# Shaping a minibinder against a flavodoxin family protein

How can a small helical protein grip a surface that mixes greasy side chains, charges and exposed loop backbone? Burying nonpolar atoms is generally favorable, but a polar group stripped of water needs a new partner. This site, on a flavodoxin family protein from Microbacteriaceae, poses that problem.

Target sequence: MRTVIVYESQFGNTRQVADAIAEGARQVSEVRMVNVNDATPERLDSADLVLVGGPTHVHGMSRPETRAQAQRIADADDNLILEPQAPGTGIREWLESGPVLPALVAAFDTRADAAKWLTGSAARHIAKRLRGHGRTMVIEPGSFLAPDNDIDLSEVERARDWGARAARSAIETTGLDYARRTI

Starting binder: DEEEFQKFLDEFLRLLARVNFNFDEEQREKLKENFVDDEDFEELKRLAEDFEDDEEYNKFMDLFEKVLQKIADSEGIDSDPVFRAIFRFLNAQ

A model of the two together, with the target as the first chain:
């Protein structure tokens, strides 16, 4: 089993969630993490499962205007440091580009610690795009709370568990025997 | 209906509290009375249930700003720093 995690992160919180998901999925699969700006066909080659995730920017995936706002936020607050690849493309544009994906996928996001009707969920939109392109969702989308500075330890644990369950579900869906294939 | 509105308002005020704009009981009751039948607030509730495309996103953003402006005006607060703090909170990930 080979898992690739394609992620977008503006201030590092979504990358931390992706790291925890990867840690969980590594219990039963080989895992590579790929920033969305590096998600070329070569990087996705031979993946059995692709997990796609990004930050929630007001009811969805980031947009050019909300990424521009992230830059202005970073300029005004020395405690928020923009990720090196944040100025690039986002998950929305990457999915619109029509990437070649395996049959098995799942979606995840981060969102602010507030009511879901206020924040929305990028993972809902990612999942909708993936299903619309005929992909099989191996698990319900994951949504993880990300306050300003750091991800709470309970959310890290939830992300790790979600990653492990996603990889196990992918193995069960393909009928692969993990012990025979991933040694 | 009225119970559902109060829940919706309470969640909105909890968001404001997260960015250090706190309201005491008397202020919250005043806001409830001011907004219980407010058309913009009702439309914001409706839009929050339907999250599909760029047109809906733009409409939601415009209305969110308008509702926030009404709350700020009601409390005599400058809305600009409140708006920036909320969007920093929602989008700093």
């Amino acid at each position: 089993m080979r898992t690739v995690i394609v992620y977008e992160s503006q201030f590092g919180n979504t990358r931390q969630v992706a790291d925890a998901i990867a840690e969980g999925a590594r219990q039963v699969s080989e895992v590579r993490m790929v920033n969305v700006n590096d998600a070329t066909p070569e990087r996705l080659d031979s993946a059995d499962l692709v997990l796609v995730g990004g930050p929630t920017h007001v009811h969805g995936m980031s947009r050019p205007e909300t990424r521009a706002q992230a830059q202005r936020i970073a300029d005004a607050d020395d405690n928020l440091i923009l990720e090196p690849q944040a100025p690039g493309t986002g998950i929305r544009e990457w999915l619109e580009s029509g990437p070649v994906l395996p049959a098995l996928v799942a979606a995840f996001d981060t969102r602010a610690d507030a009511a879901k009707w206020l924040t929305g969920s990028a993972a809902r939109h990612i999942a909708k795009r993936l299903r619309g392109h005929g992909r099989t969702m191996v698990i319900e989308p994951g949504s993880f709370l990300a306050p300003d500075n750091d991800i709470d330890l309970s959310e890290v644990e939830r992300a790790r568990d979600w990653g492990a369950r996603a990889a196990r579900s992918a193995i069960e869906t393909t009928g692969l025997d993990y012990a025979r294939r991933t040694i | 209906d009225e119970e559902e509105f109060q829940k919706f308002l309470d969640e909105f005020l909890r968001l404001l509290a997260r960015v250090n704009f706190n309201f005491d009981e008397e202020q919250r009751e005043k806001l409830k009375e001011n907004f219980v039948d407010d058309e913009d607030f009702e439309e914001l509730k409706r839009l929050a249930e339907d999250f599909e495309d760029d047109e809906e996103y733009n409409k939601f953003m415009d209305l969110f700003e308008k509702v926030l402006q009404k709350i700020a005006d009601s409390e005599g607060i400058d809305s600009d720093p409140v708006f920036r703090a909320i969007f920093r909170f929602l989008n700093a990930q």

All structures and outcomes here come from computation, and none has been measured. Each variant is compared with the reference, the best design so far. Residues belong to the binder unless marked as the target's.

## Variant 1

The mutations are isoleucine in place of Leu15, glutamate in place of Met61 and histidine in place of Phe89. The originals touch target Leu118, Val58 and Ala112/Asp113, respectively. Is binding tighter or looser?

Prediction: Looser. Ile15 keeps its partner, Glu61 loses its own, and His89 hydrogen-bonds to target Asp148 instead. Lost nonpolar packing may be responsible, though no mutation is isolated.

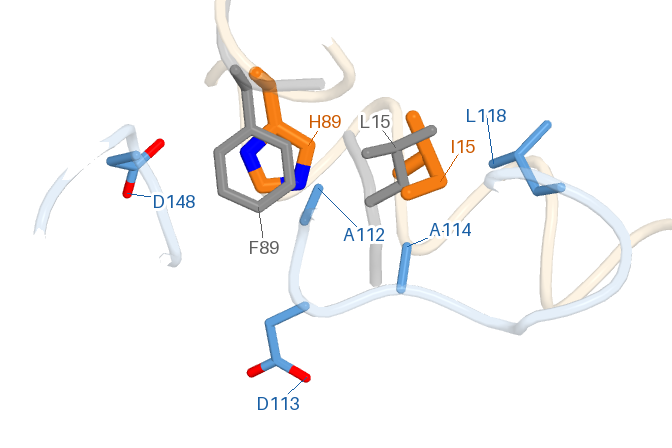
Histidine in place of Phe89 and isoleucine in place of Leu15 (old gray, new orange), with target Ala112, Leu118 and Asp148 (blue). Dashes in these pictures mark polar contacts in a single prediction; only those that persist from model to model count as bonds in the text.

## Variant 2

With isoleucine in place of Ala92, a loop residue touching target Phe11 and Asn13, does the binder become less sticky?

Prediction: No, about equally sticky. Ile92 also reaches target Ile73 and Asp148, but Asn91 and Gln93 lose hydrogen bonds, perhaps cancelling the gain.

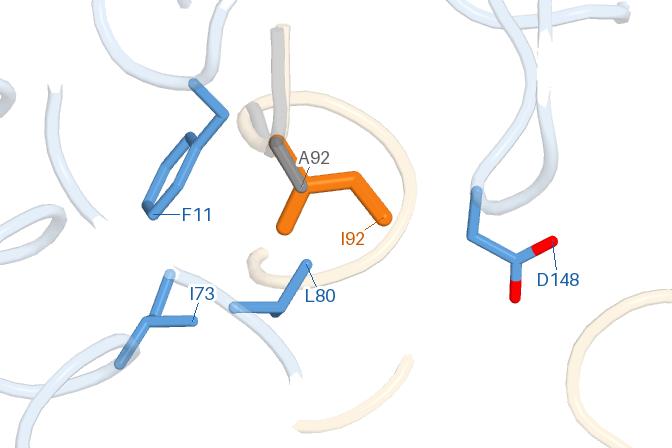
Isoleucine in place of Ala92, with target Phe11, Ile73 and Asp148.

## Variant 3

This variant has phenylalanine in place of Glu11, lysine in place of Leu15 and histidine in place of Asp54. The originals contact target Ala115/Trp117, Leu118 and Arg63, respectively. What happens to affinity?

Prediction: It falls sharply. The binder cannot be placed reliably, so contacts offer no explanation.

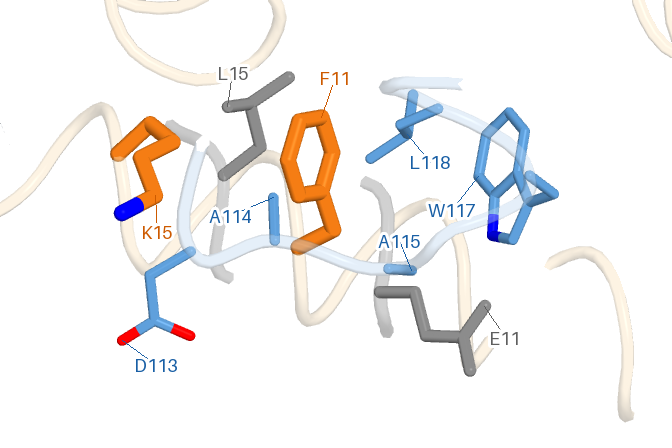
Phenylalanine in place of Glu11 and lysine in place of Leu15, overlaid on the reference pose, with target Trp117 and Leu118.

## Variant 4

Is binding tighter or looser with isoleucine in place of Phe8, which rests against target Trp117 from helix 1?

Prediction: Much tighter, and this becomes the reference. Ile8 keeps the contact, Leu44 and Lys45 join it, and Leu90 meets target Val58. The smaller side chain may let the helices settle closer.

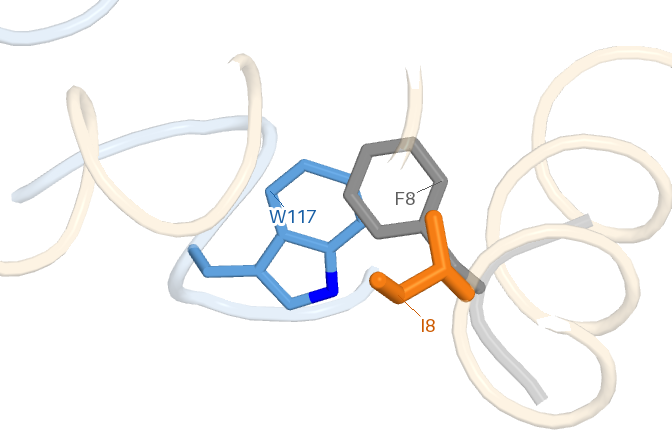
Isoleucine in place of Phe8, with target Trp117.

## Variant 5

Does the binder lose stickiness with leucine in place of Phe89, the helix 5 residue covering target Ala112 and Asp113?

Prediction: Yes, a great deal. Leu89 only grazes target Ala112, and Arg18 loses its salt bridge to target Asp113. A flat ring probably fits this loop better.

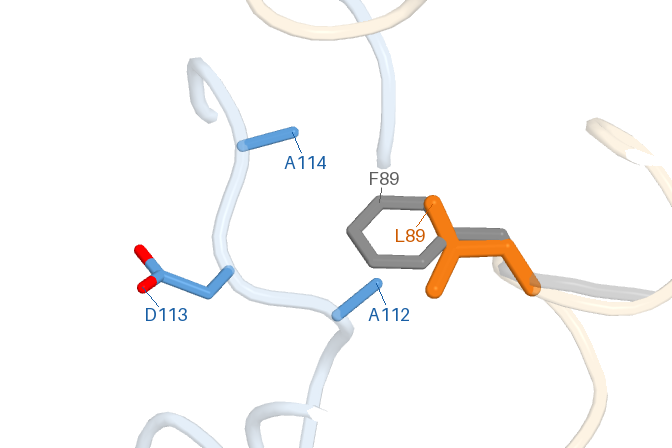
Leucine in place of Phe89, with target Ala112 and Asp113.

## Variant 6

What happens to affinity with alanine in place of Glu11, which touches target Ala115 and hydrogen-bonds to target Trp117?

Prediction: It drops. Alanine touches the tryptophan, but a methyl group cannot accept a hydrogen bond, which likely explains the loss.

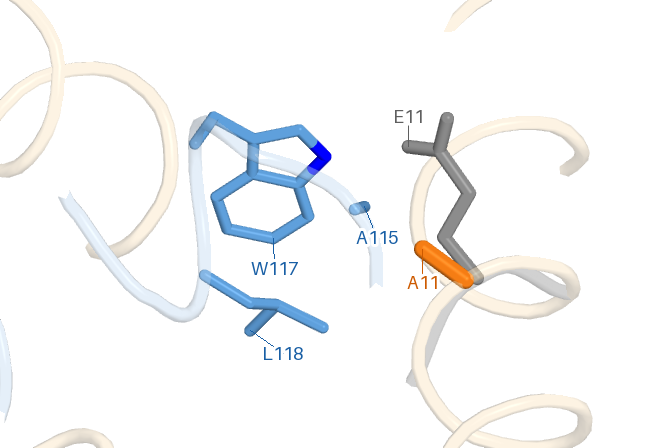
Alanine in place of Glu11, with target Ala115 and Trp117.

## Variant 7

Here phenylalanine stands in place of Gln93, whose side chain hydrogen-bonds to target Thr110 and the backbone of target Thr56 and Arg111. Does binding tighten or loosen?

Prediction: It loosens greatly. The ring lies elsewhere, against target residues including Phe11, His57 and Ile73. That packing apparently cannot replace the amide's hydrogen bonds.

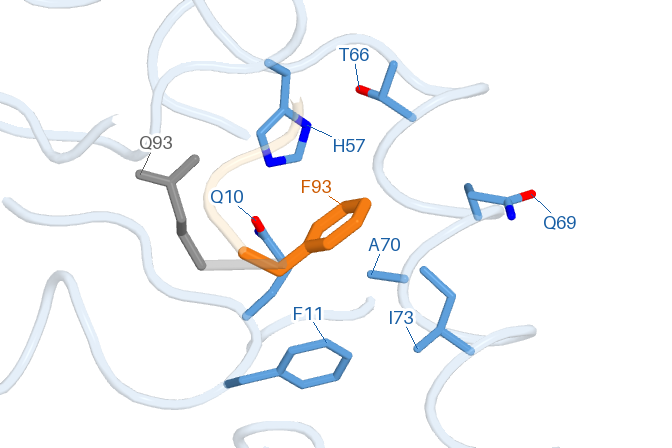
Phenylalanine in place of Gln93, with target Phe11, His57 and Ile73.

## Variant 8

The mutations are phenylalanine in place of Tyr57, tyrosine in place of Phe87 and isoleucine in place of Ala92. The originals touch target Arg63, Val58/Thr66/Gln69 and Phe11, respectively. Is the binder less sticky?

Prediction: No, much the same. Phe57 keeps its contact, Tyr87 retains only target Val58, and Ile92 adds target Leu80 and Asp148. Gains and losses may balance.

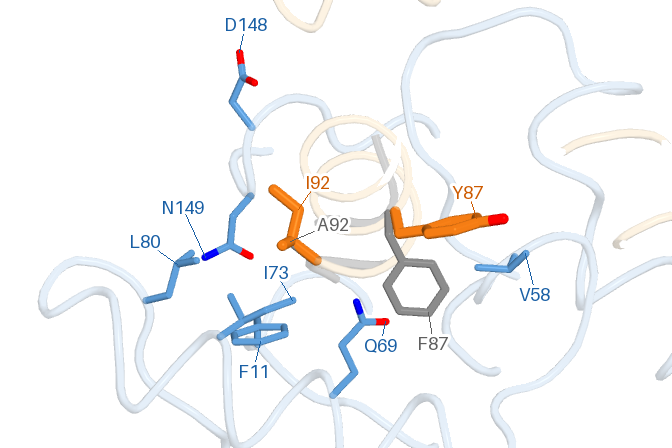
Isoleucine in place of Ala92 and tyrosine in place of Phe87, with target Phe11, Val58 and Leu80.

## Variant 9

Helix 5 receives aspartate in place of Arg88, tyrosine in place of Phe89 and phenylalanine in place of Leu90. The originals contact target Ile73/Asp77, Ala112/Asp113 and Val58, respectively. How does affinity respond?

Prediction: It rises, and all three mutations enter the reference. Asp88 pairs with target Arg72, Tyr89 adds a hydrogen bond to target Asp113's backbone, and Phe90 extends to target Leu118 and Thr119. Any of these could contribute.

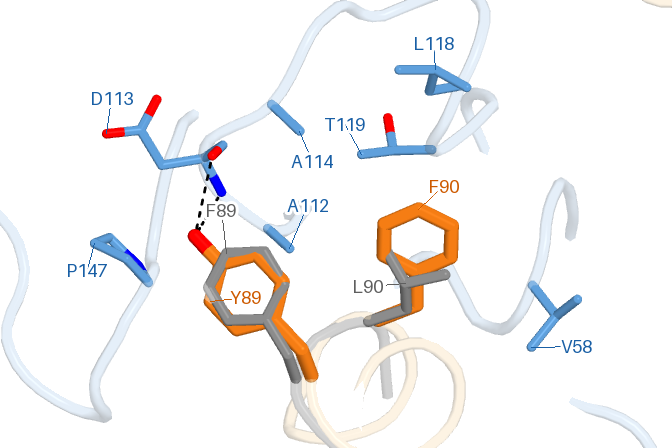
Phenylalanine in place of Leu90 and tyrosine in place of Phe89, with target Val58, Asp113 and Leu118.

## Variant 10

This variant carries tyrosine in place of Phe12, serine in place of Asp54 and leucine in place of Tyr89. The originals contact target Leu118, Arg63 and Ala112/Asp113, respectively. Is it tighter or looser?

Prediction: Far looser. Tyr12 keeps its contact, Ser54 forfeits the salt bridge, and Leu89 scarcely reaches the loop. Variant 5 makes the leucine the leading suspect.

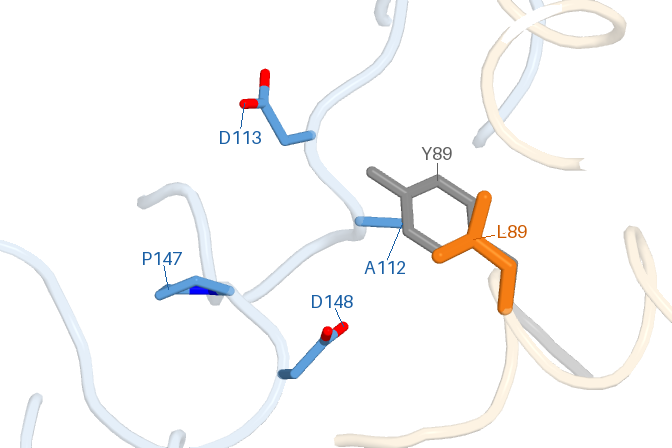
Leucine in place of Tyr89, with target Ala112 and Asp113.

## Variant 11

With lysine in place of Phe60, which leans on target His59 from helix 4, is the binder less sticky?

Prediction: Yes, less sticky. Lys60 still touches that histidine, but Phe51 no longer does. A flexible, charged chain may unsettle this cluster of rings.

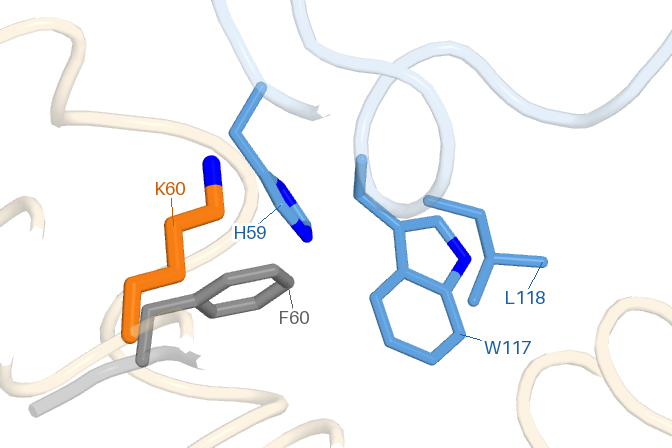
Lysine in place of Phe60, with target His59 and Trp117.

## Variant 12

What happens to affinity with valine in place of Asp54, the salt-bridge partner of target Arg63?

Prediction: It hardly changes. Val54 makes no lasting contact, while Tyr57 gains target His59. The bridge seems dispensable, perhaps because water competes for both charges.

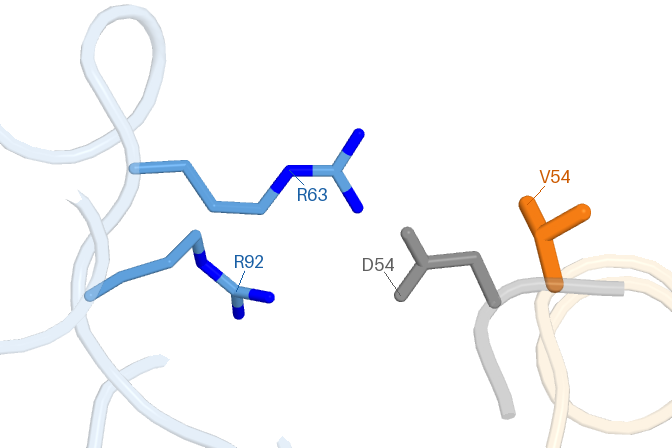
Valine in place of Asp54, with target Arg63 and Arg92.

## Variant 13

The mutations are aspartate in place of Glu11, lysine in place of Arg18 and isoleucine in place of Glu42. Glu11 hydrogen-bonds to target Trp117, Arg18 pairs with target Asp113, and Glu42 has no regular target partner. Is binding tighter or looser?

Prediction: Neither; it roughly matches the reference. Both polar interactions survive, probably because their charges are conserved, and Ile42 stays disengaged.

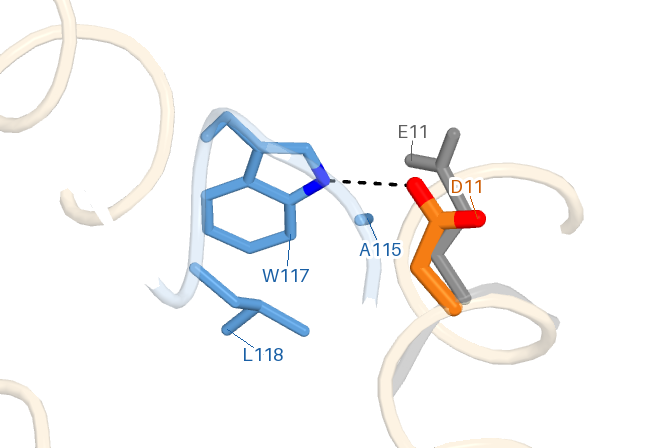
Aspartate in place of Glu11, with target Ala115 and Trp117.

## Variant 14

This variant has lysine in place of Glu11, alanine in place of Phe60 and methionine in place of Phe90. The originals contact target Ala115/Trp117, His59 and Val58/Leu118/Thr119, respectively. Does stickiness decline?

Prediction: Yes, steeply. Met90 keeps its partners, but Lys11 and Ala60 lose theirs, as do Ile8, Phe12 and Leu15. Disruption along helix 1 plausibly contributes.

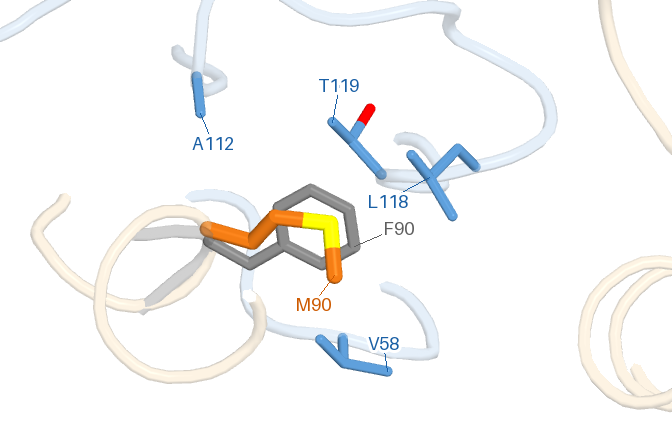
Methionine in place of Phe90, with target Val58, Leu118 and Thr119.

## Variant 15

How does affinity respond to glutamine in place of Phe51, a loop residue contacting target His59, Arg124 and His125?

Prediction: It stays about level. Gln51 touches only target His59 but adds a hydrogen bond there, possibly compensating.

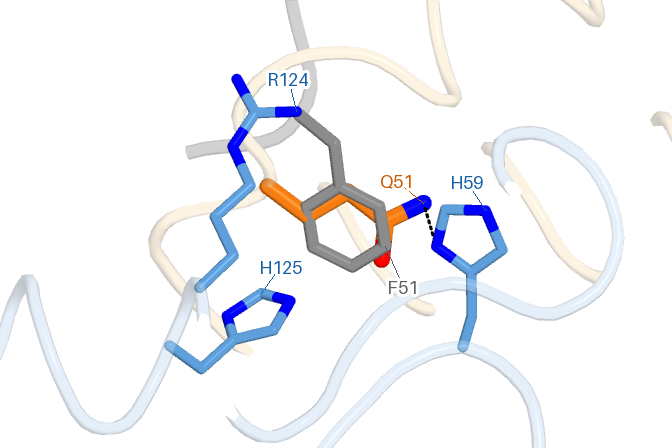
Glutamine in place of Phe51, with target His59, Arg124 and His125.

## Variant 16

The mutations are methionine in place of Phe51, proline in place of Phe64 and tyrosine in place of Phe90. Phe51 contacts target His59/Arg124/His125, Phe64 brushes target Leu118, and Phe90 covers target Val58/Leu118/Thr119. Does binding tighten or loosen?

Prediction: It loosens greatly. The binder shifts: Met51 meets target Trp117, Pro64 meets target Leu118, and Tyr90 leaves target Val58 while hydrogen-bonding to that leucine's backbone. Proline may distort helix 4, though its effect is not isolated.

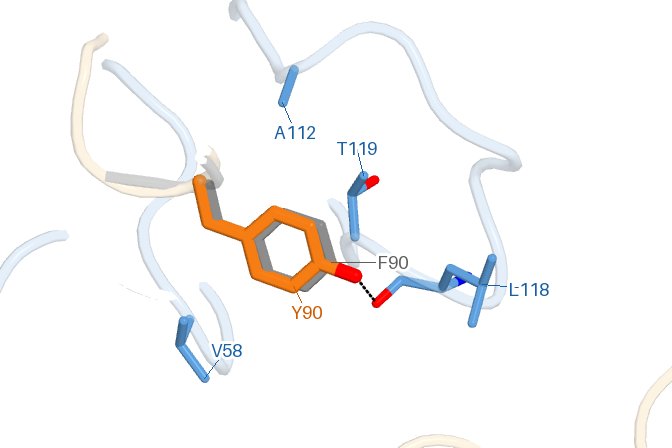
Tyrosine in place of Phe90, with target Val58, Leu118 and Thr119.

## Variant 17

With arginine in place of Glu11, the hydrogen-bond partner of target Trp117, is the binder less sticky?

Prediction: Yes. Arg11 still touches target Ala115 but loses the hydrogen bond, presumably because its side chain cannot accept one from the indole NH.

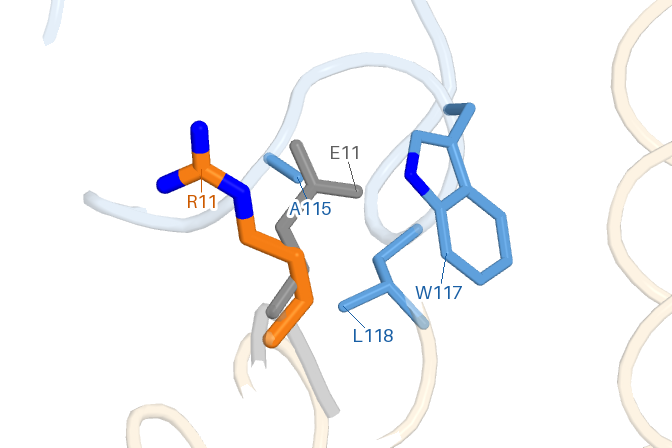
Arginine in place of Glu11, with target Ala115 and Trp117.

## What this target wants

Variant 9 is the overall best, predicted to bind far better than the start. It carries Ile8, Asp88, Tyr89 and Phe90.

Final binder: DEEEFQKILDEFLRLLARVNFNFDEEQREKLKENFVDDEDFEELKRLAEDFEDDEEYNKFMDLFEKVLQKIADSEGIDSDPVFRAIFDYFNAQ

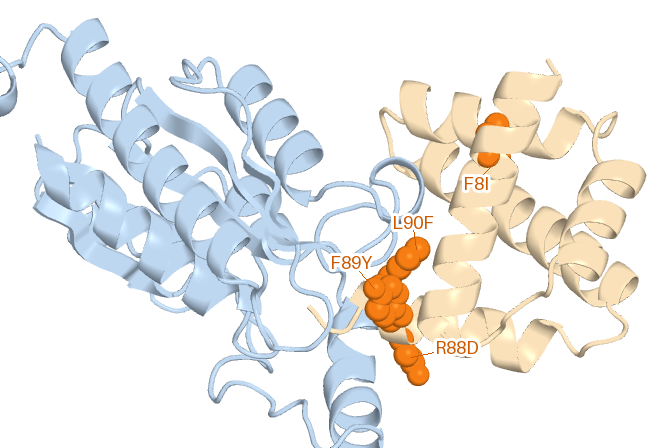
The final complex, target pale blue and binder pale orange, with mutated side chains as orange spheres.

The predictions favor nonpolar packing around target Trp117 and Leu118, with isoleucine over phenylalanine at binder position 8 and an acidic hydrogen-bond acceptor at 11. They also favor phenylalanine at 60 against target His59, tyrosine or phenylalanine at 89 over target Ala112 and Asp113, and glutamine at 93 to bond with target backbone. Asp88 and Phe90 are supported only together with Tyr89.

Positions 51, 54 and 92 appear to tolerate some change. The predictions argue against alanine or a positive charge at 11, lysine at 60, leucine at 89 and phenylalanine at 93, and more tentatively against proline within helix 4.